# Substitutions in an antibody Fv against a Weiservirinae minor tail protein

Target, the Weiservirinae minor tail protein (possibly one domain of it): MAYSKTYRTIVPVEPGTDFDLLLWLTRESFERRAEGDALRIVEFEHRTVSPDDLPPKAAKQLGRPLTDFEWFEFTGVARRA

Starting Fv, with heavy and light chains each numbered sequentially: VH: EVQLQQSGAELVRPGSSVKISCKGSGYTFTKYKMNWVKQRPGQGLEWIGQINPSNGITNYNGKFKGKATLTADKSSSTAYMQLSSLTSEDSAVYFCASYYETREGVDDFWGQGTSVTVSS VL: DIVLTQSPASLTVSLGQRATISCRASESLDFIDVYQMHWYQQKPGQPPKLLIYRDDRLQSGIPARFSGSGSRTDFTLTINPVEADDVATYYCQQAFFIGSTFGGGTKLEIK

Co-folded model of the target and the binder:
Amino acid sequence: MAYSKTYRTIVPVEPGTDFDLLLWLTRESFERRAEGDALRIVEFEHRTVSPDDLPPKAAKQLGRPLTDFEWFEFTGVARRA
Amino acid sequence: EVQLQQSGAELVRPGSSVKISCKGSGYTFTKYKMNWVKQRPGQGLEWIGQINPSNGITNYNGKFKGKATLTADKSSSTAYMQLSSLTSEDSAVYFCASYYETREGVDDFWGQGTSVTVSS
Amino acid sequence: DIVLTQSPASLTVSLGQRATISCRASESLDFIDVYQMHWYQQKPGQPPKLLIYRDDRLQSGIPARFSGSGSRTDFTLTINPVEADDVATYYCQQAFFIGSTFGGGTKLEIK
């Protein structure tokens, strides 16, 4: 009986961002959510995302052009601990 | 000890500009962003914007674009906010605040506030 | 645009009772899933003081009677039990790497 859950977030990144800290905080957040679900993170990955693939409302929510940022999607797969 | 020391109170006329300062000490000034927050008398907190002192990159609340200009001088560990075209709506206390995020937690530091009074 | 709506705007409780303060974002930033909500206490003439960071983590030096809960768009600050020193205004703050916003505030009084 395999139960799994996937956590996903997309983050705008600008010059000067401490990317190693961002990775750590994102993984820690996924681990905390997984622990609350009685699961543990078994995969953690990130990739770049084209601004063209973001929801149209993203620019309105940020109040800036999406091209001002480099975009990363983080994915965490959690399975039963 | 971390301190954010802000410049003194300002009494200014409508239509003028004011520049207030926030000097950081006791931490690495360029490592974390400096934020600015407005609070009118008896009112809540409003985020104005932030600056990364290491590279000068700013992000503004859209309400304050054209009103506030943020700069930083890393050699003196001082951040500045200039408010332009002042009106009575700009009368408020202005705080600087620095977030200090680490893997162990979050520290944030607040200046004492600078009162700006715009009087016709 | 993200708006944080705090409720109630004003709250009166007896000493030793529970105070519950809500903060709701007008729109979820689903593409920023590591959304961080902070809670601040402010007394007159003072800058805000951080109580809770990253949704539910207690800041160093803050009594354990303060707690945070919630996720994404709906967040709660709980003070239990309320003590006399807790008379203040409380703000939620939504923080991102690139920006921030505050809730409208909740004034806590003791009857």

All structures and binding outcomes described here were predicted computationally, not measured.

## Mutant 1

The heavy chain received N to Q at position 55 and I to Y at position 57. N55 had hydrogen-bonded to the backbone of target P15, and I57 had rested against that proline.

The pair was predicted to be tolerated, and the starting design remained the reference. Heavy Y57 kept the packing while Q55 lost the hydrogen bond, suggesting that bond was dispensable.

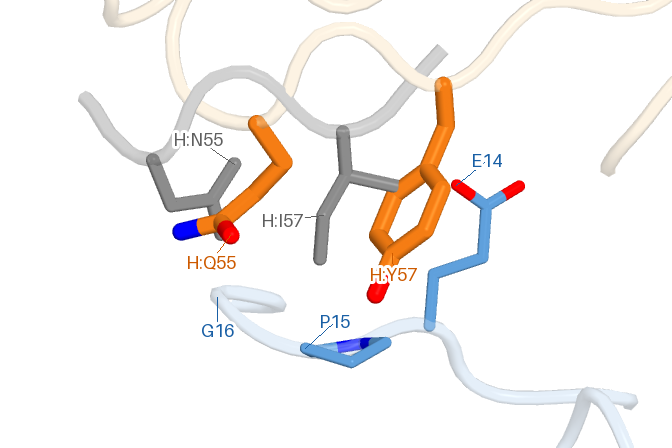
Heavy positions 55 (N to Q) and 57 (I to Y), old side chains gray and new orange, with target E14, P15 and G16 in blue. Only one of the repeated predictions is pictured each time, with dashes for its possible hydrogen bonds; the text follows the consensus of the predictions, so the two can differ.

## Mutant 2

The light chain took S to Y at position 28 and L to H at position 29. S28 had lacked a steady partner, whereas L29 had touched target Q61.

Predicted binding hardly changed, and neither substitution was kept. Light H29 still met Q61 and Y28 only grazed target R33, apparently adding little.

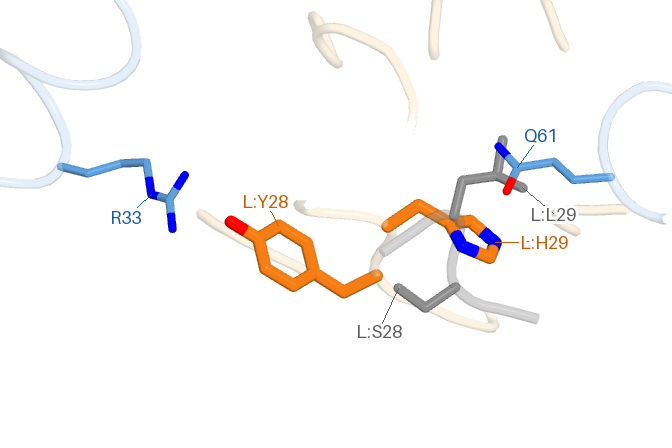
Light positions 28 (S to Y) and 29 (L to H), with target R33 and Q61.

## Mutant 3

Light L to Y at position 29, beside target Q61, came with light Q to Y at position 36, which had made no lasting contact.

This mutant was predicted to bind more tightly and became the reference. Light Y29 reached target Q61 and L62. Light Y36 lay against target L25 and hydrogen-bonded to the backbone of helical L25 and S29. Tyrosine's broad ring and hydroxyl probably suited these sites, though neither substitution was tested alone.

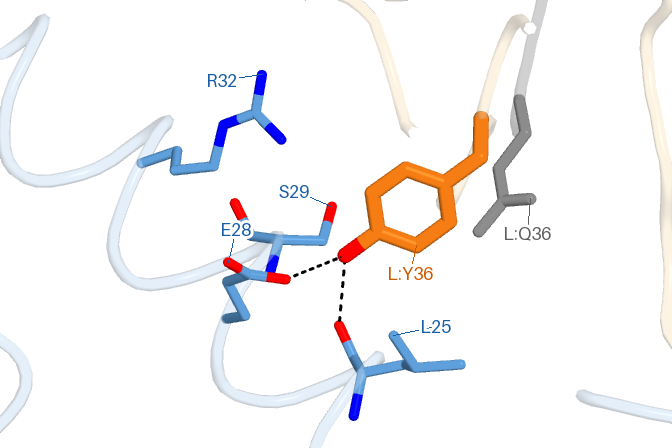
Light Q to Y at position 36, with target L25, E28, S29 and R32.

## Mutant 4

Light I to T at position 32 replaced a residue that had brushed target T9, I10 and P12.

It ranked level with the reference and was set aside. Light T32 hydrogen-bonded to target T9 and the I10 backbone, but light Y36 lost its backbone bonds, perhaps cancelling the benefit.

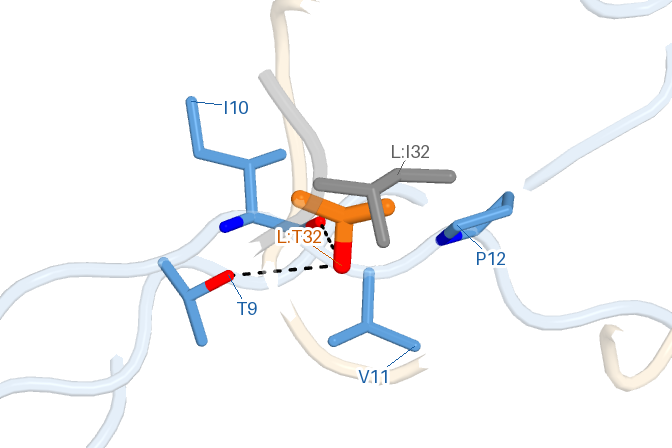
Light I to T at position 32, with target T9 through P12.

## Mutant 5

Heavy V to I at position 106 enlarged a CDR-H3 residue without a steady target partner.

A predicted gain made this the reference. Isoleucine made no steady contact either, so the contacts did not explain the result.

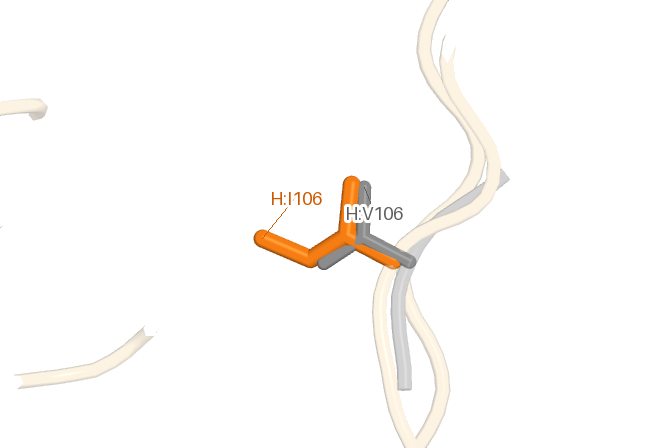
Heavy V to I at position 106, with no target residue near enough to draw.

## Mutant 6

Heavy E to Y at position 101 altered a side chain that had leaned on target L21.

The predicted loss was large, and glutamate stayed. Tyrosine scarcely reached L21, and the light D30 and D33 backbones lost hydrogen bonds to the target. The bulky ring may have shifted the binder's seating.

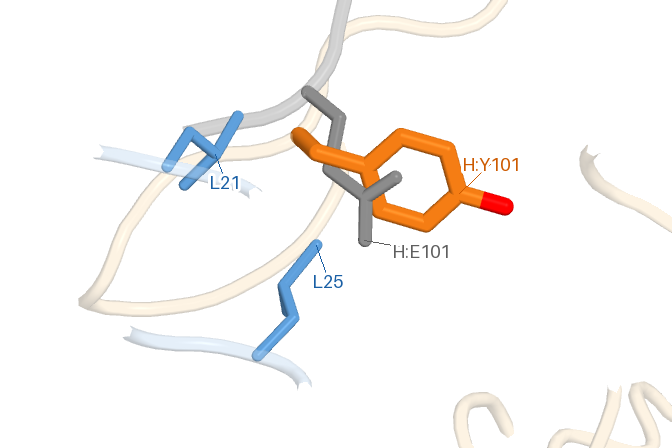
Heavy E to Y at position 101, with target L21 and L25.

## Mutant 7

The light chain received F to W at position 31 and R to K at position 57. F31 had nestled among target I10, A58 and W71, pairing backbones with I10. R57 had formed a salt bridge with target E28.

The mutant ranked lower and was dropped. Light K57 lost the bridge. Light W31 hydrogen-bonded to target Q61 while light D30 ceased to, so the larger ring may have displaced a useful interaction.

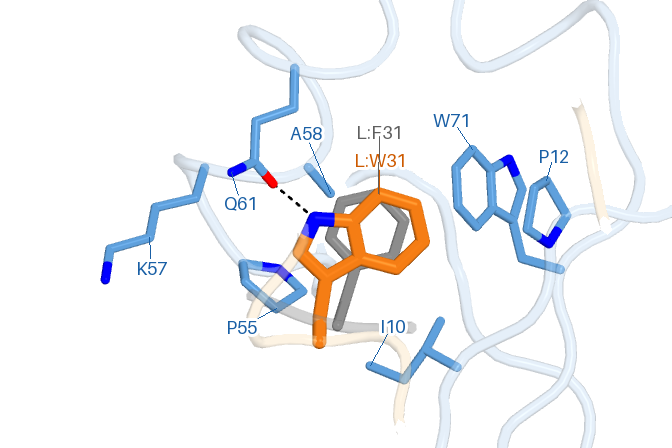
Light F to W at position 31, with target residues including I10, A58, Q61 and W71.

## Mutant 8

Heavy R to K at position 103 changed the residue lying against target W24.

Lysine was predicted to be tolerated but was not adopted. It retained that contact, plausibly because both side chains are long and positively charged.

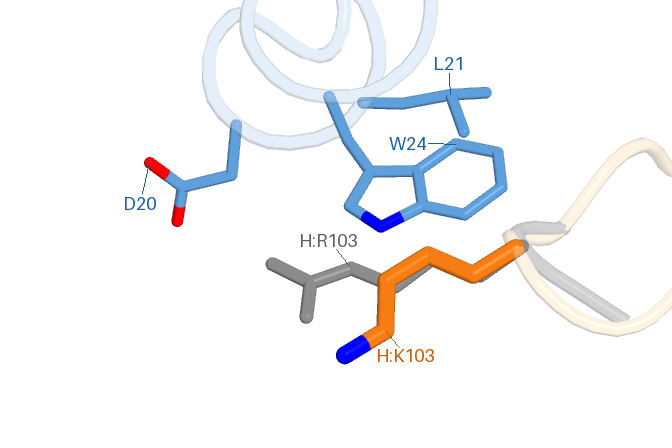
Heavy R to K at position 103, with target D20, L21 and W24.

## Mutant 9

Heavy N to T at position 55 and R to P at position 103 joined light F to Y at position 31. The old residues had contacted target P15, W24 and the I10/A58/W71 cluster, respectively.

The combination was predicted to diminish binding, so the reference stood. Heavy P103 still touched W24, but T55 lost the hydrogen bond to P15. Light Y31 traded its packing partners for target P55 and K57, and light D30 lost its bonds to target Q61. The hydroxyl may have suited that nonpolar cluster poorly, although its effect was not isolated.

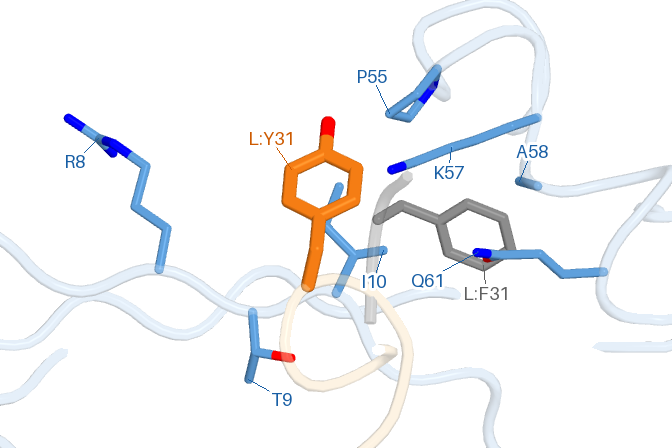
Light F to Y at position 31, with target residues including T9, I10, P55 and K57.

## Mutant 10

Heavy T to E at position 58 accompanied light F to W at position 31. T58 had skimmed target R64, and F31 had sat against target I10, A58 and W71.

This mutant was predicted to bind far more weakly and was discarded. Heavy E58 found no steady partner, and heavy N55 lost its bond to target P15. Light W31 again replaced D30 in bonding to target Q61, suggesting the same disturbance as before.

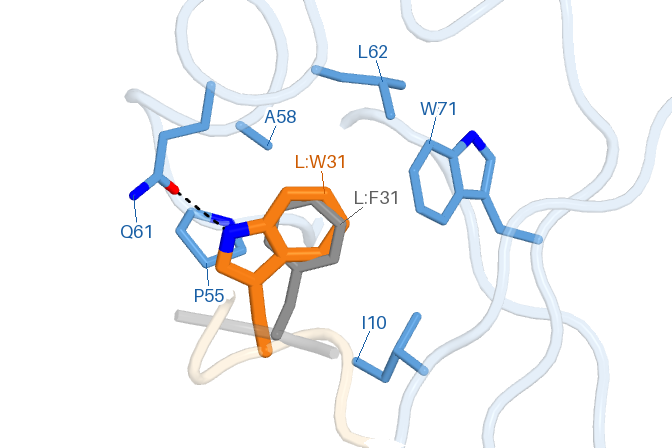
Light F to W at position 31, with target I10, P55, A58, Q61, L62 and W71.

## Mutant 11

The light chain took V to I at position 34 and G to L at position 99. V34 had touched target T9 and S29, while G99 had touched nothing consistently.

Together they were predicted to boost binding, giving a new reference. Light I34 added target T26, and light I98 met target E14. Snugger packing was a plausible cause, though L99, still without steady contact, might have helped shape its loop.

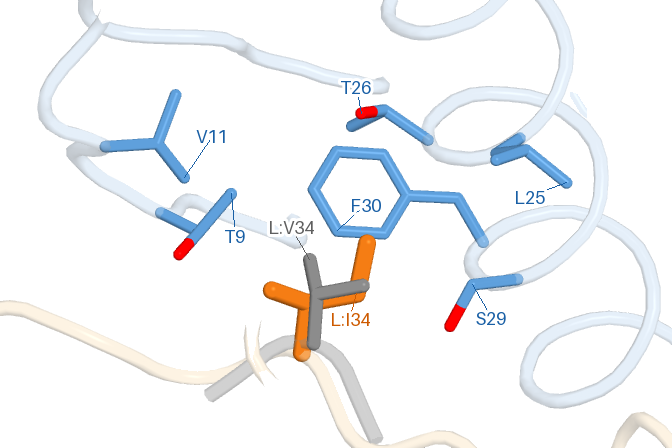
Light V to I at position 34, with target residues including T9, T26 and S29.

## Mutant 12

Light I to L at position 32 moved the branch of a side chain that had grazed target T9 and I10.

The ranking barely moved, and the reference held. Leucine's contacts were similarly faint, suggesting little dependence on hydrophobic shape here.

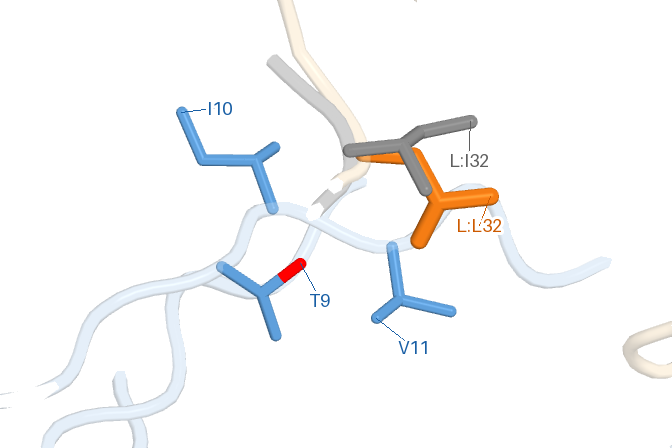
Light I to L at position 32, with target T9, I10 and V11.

## Mutant 13

The light chain received I to T at position 32, Y to I at position 35 and F to P at position 97. I32 had brushed target T9 and I10, Y35 had skimmed target S29, and F97 had rested on target T17.

The set was predicted to be advantageous and became the reference. Light T32 hydrogen-bonded to target T9, P97 settled against target V11 and P12, and I35 made no steady contact. Light F31 and L99 both reached target L62. Compact, rigid proline may have seated CDR-L3 better, but the gain belonged to the combination.

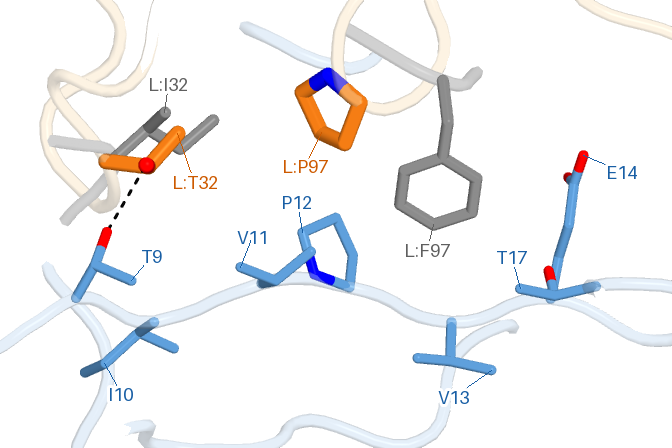
Light positions 97 (F to P) and 32 (I to T), with target T9 through E14 and T17.

## Mutant 14

Light I to Y at position 34 replaced the residue tucked against target T9, T26 and S29.

It ranked far lower, and isoleucine stayed. Tyrosine kept only T9, while light Y36 lost its packing with target L25 and its bond to S29. The ring was probably too large for this space between strand and helix.

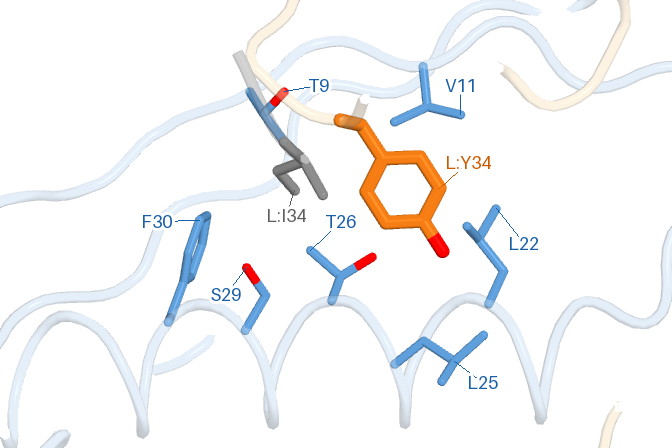
Light I to Y at position 34, with target residues including T9, L25, T26 and S29.

## Mutant 15

The light chain took Y to R at position 29 and R to K at position 54. Y29 had lain against target Q61, and R54 had contacted target L25 and, through its backbone, R32.

The pair was predicted to be severely damaging and was not kept. Both new residues made only glancing contacts, and light D30 lost its bonds to Q61. Lost packing at either position could have been responsible.

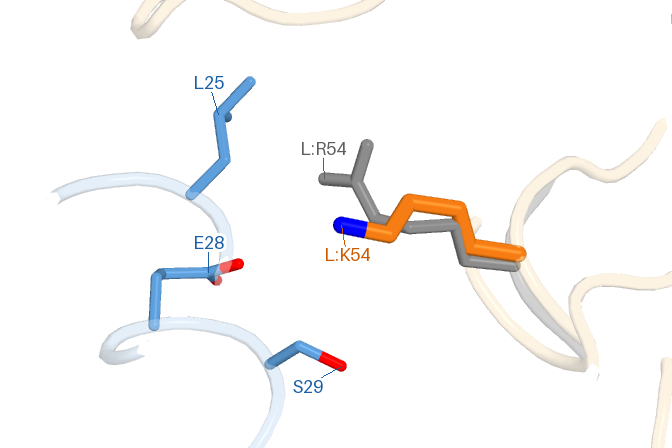
Light R to K at position 54, the old binder overlaid on the new pose, with target L25, E28 and S29.

## Mutant 16

Light R to Q at position 57 came with light L to I at position 99. R57 had bridged to target E28 while lying near positively charged target R32, and L99 had touched target L62.

Predicted binding was about the same, leaving the reference unchanged. Losing the salt bridge may have been offset by relieving repulsion. Light I99 barely reached L62, but light I98 took up that contact.

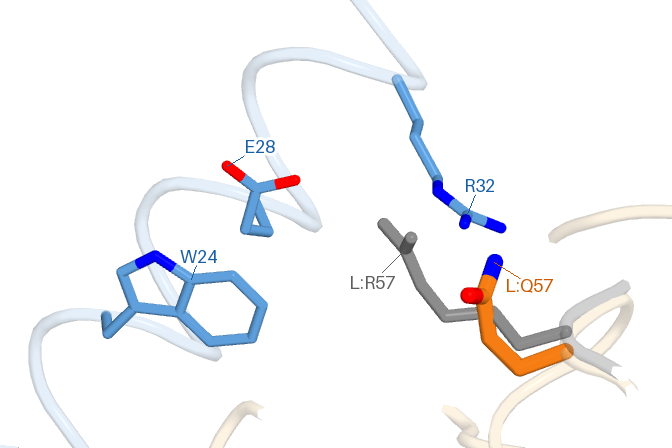
Light R to Q at position 57, with target W24, E28 and R32.

## What the predictions favored

Mutant 13 was best overall and ranked far higher than the start: VH: EVQLQQSGAELVRPGSSVKISCKGSGYTFTKYKMNWVKQRPGQGLEWIGQINPSNGITNYNGKFKGKATLTADKSSSTAYMQLSSLTSEDSAVYFCASYYETREGIDDFWGQGTSVTVSS VL: DIVLTQSPASLTVSLGQRATISCRASESYDFTDIIYMHWYQQKPGQPPKLLIYRDDRLQSGIPARFSGSGSRTDFTLTINPVEADDVATYYCQQAFPILSTFGGGTKLEIK

It carried heavy I106 and light Y29, T32, I34, I35, Y36, P97 and L99.

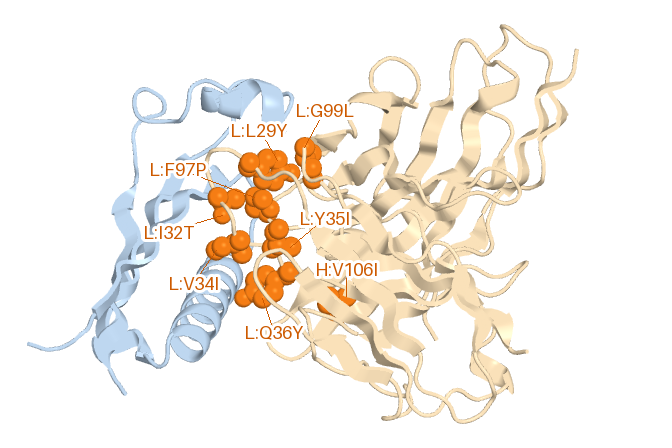
The final complex, target pale blue and binder pale orange, with side chains differing from the start as orange spheres.

The light chain carried most of the modelled interface. There, predictions favored tyrosines at 29 and 36 against the target's helices, phenylalanine at 31 in the nonpolar cluster, and a medium aliphatic residue at 34. Light P97, I98 and L99 supplied nonpolar cover for target V11, P12, L62 and F69, while light D33, D55 and D56 paired with target R33 or R32. On the heavy chain, K33 and N59 held target E14, and predictions preferred glutamate to tyrosine at 101 and isoleucine to valine at 106.

Light 32 accepted several side chains, and heavy 103 accepted lysine. The predictions disfavored tyrosine at light 34, combinations containing tryptophan or tyrosine at light 31, and light R29 paired with K54. Most predicted losses also broke hydrogen bonding between light D30 and target Q61, making that contact one to preserve.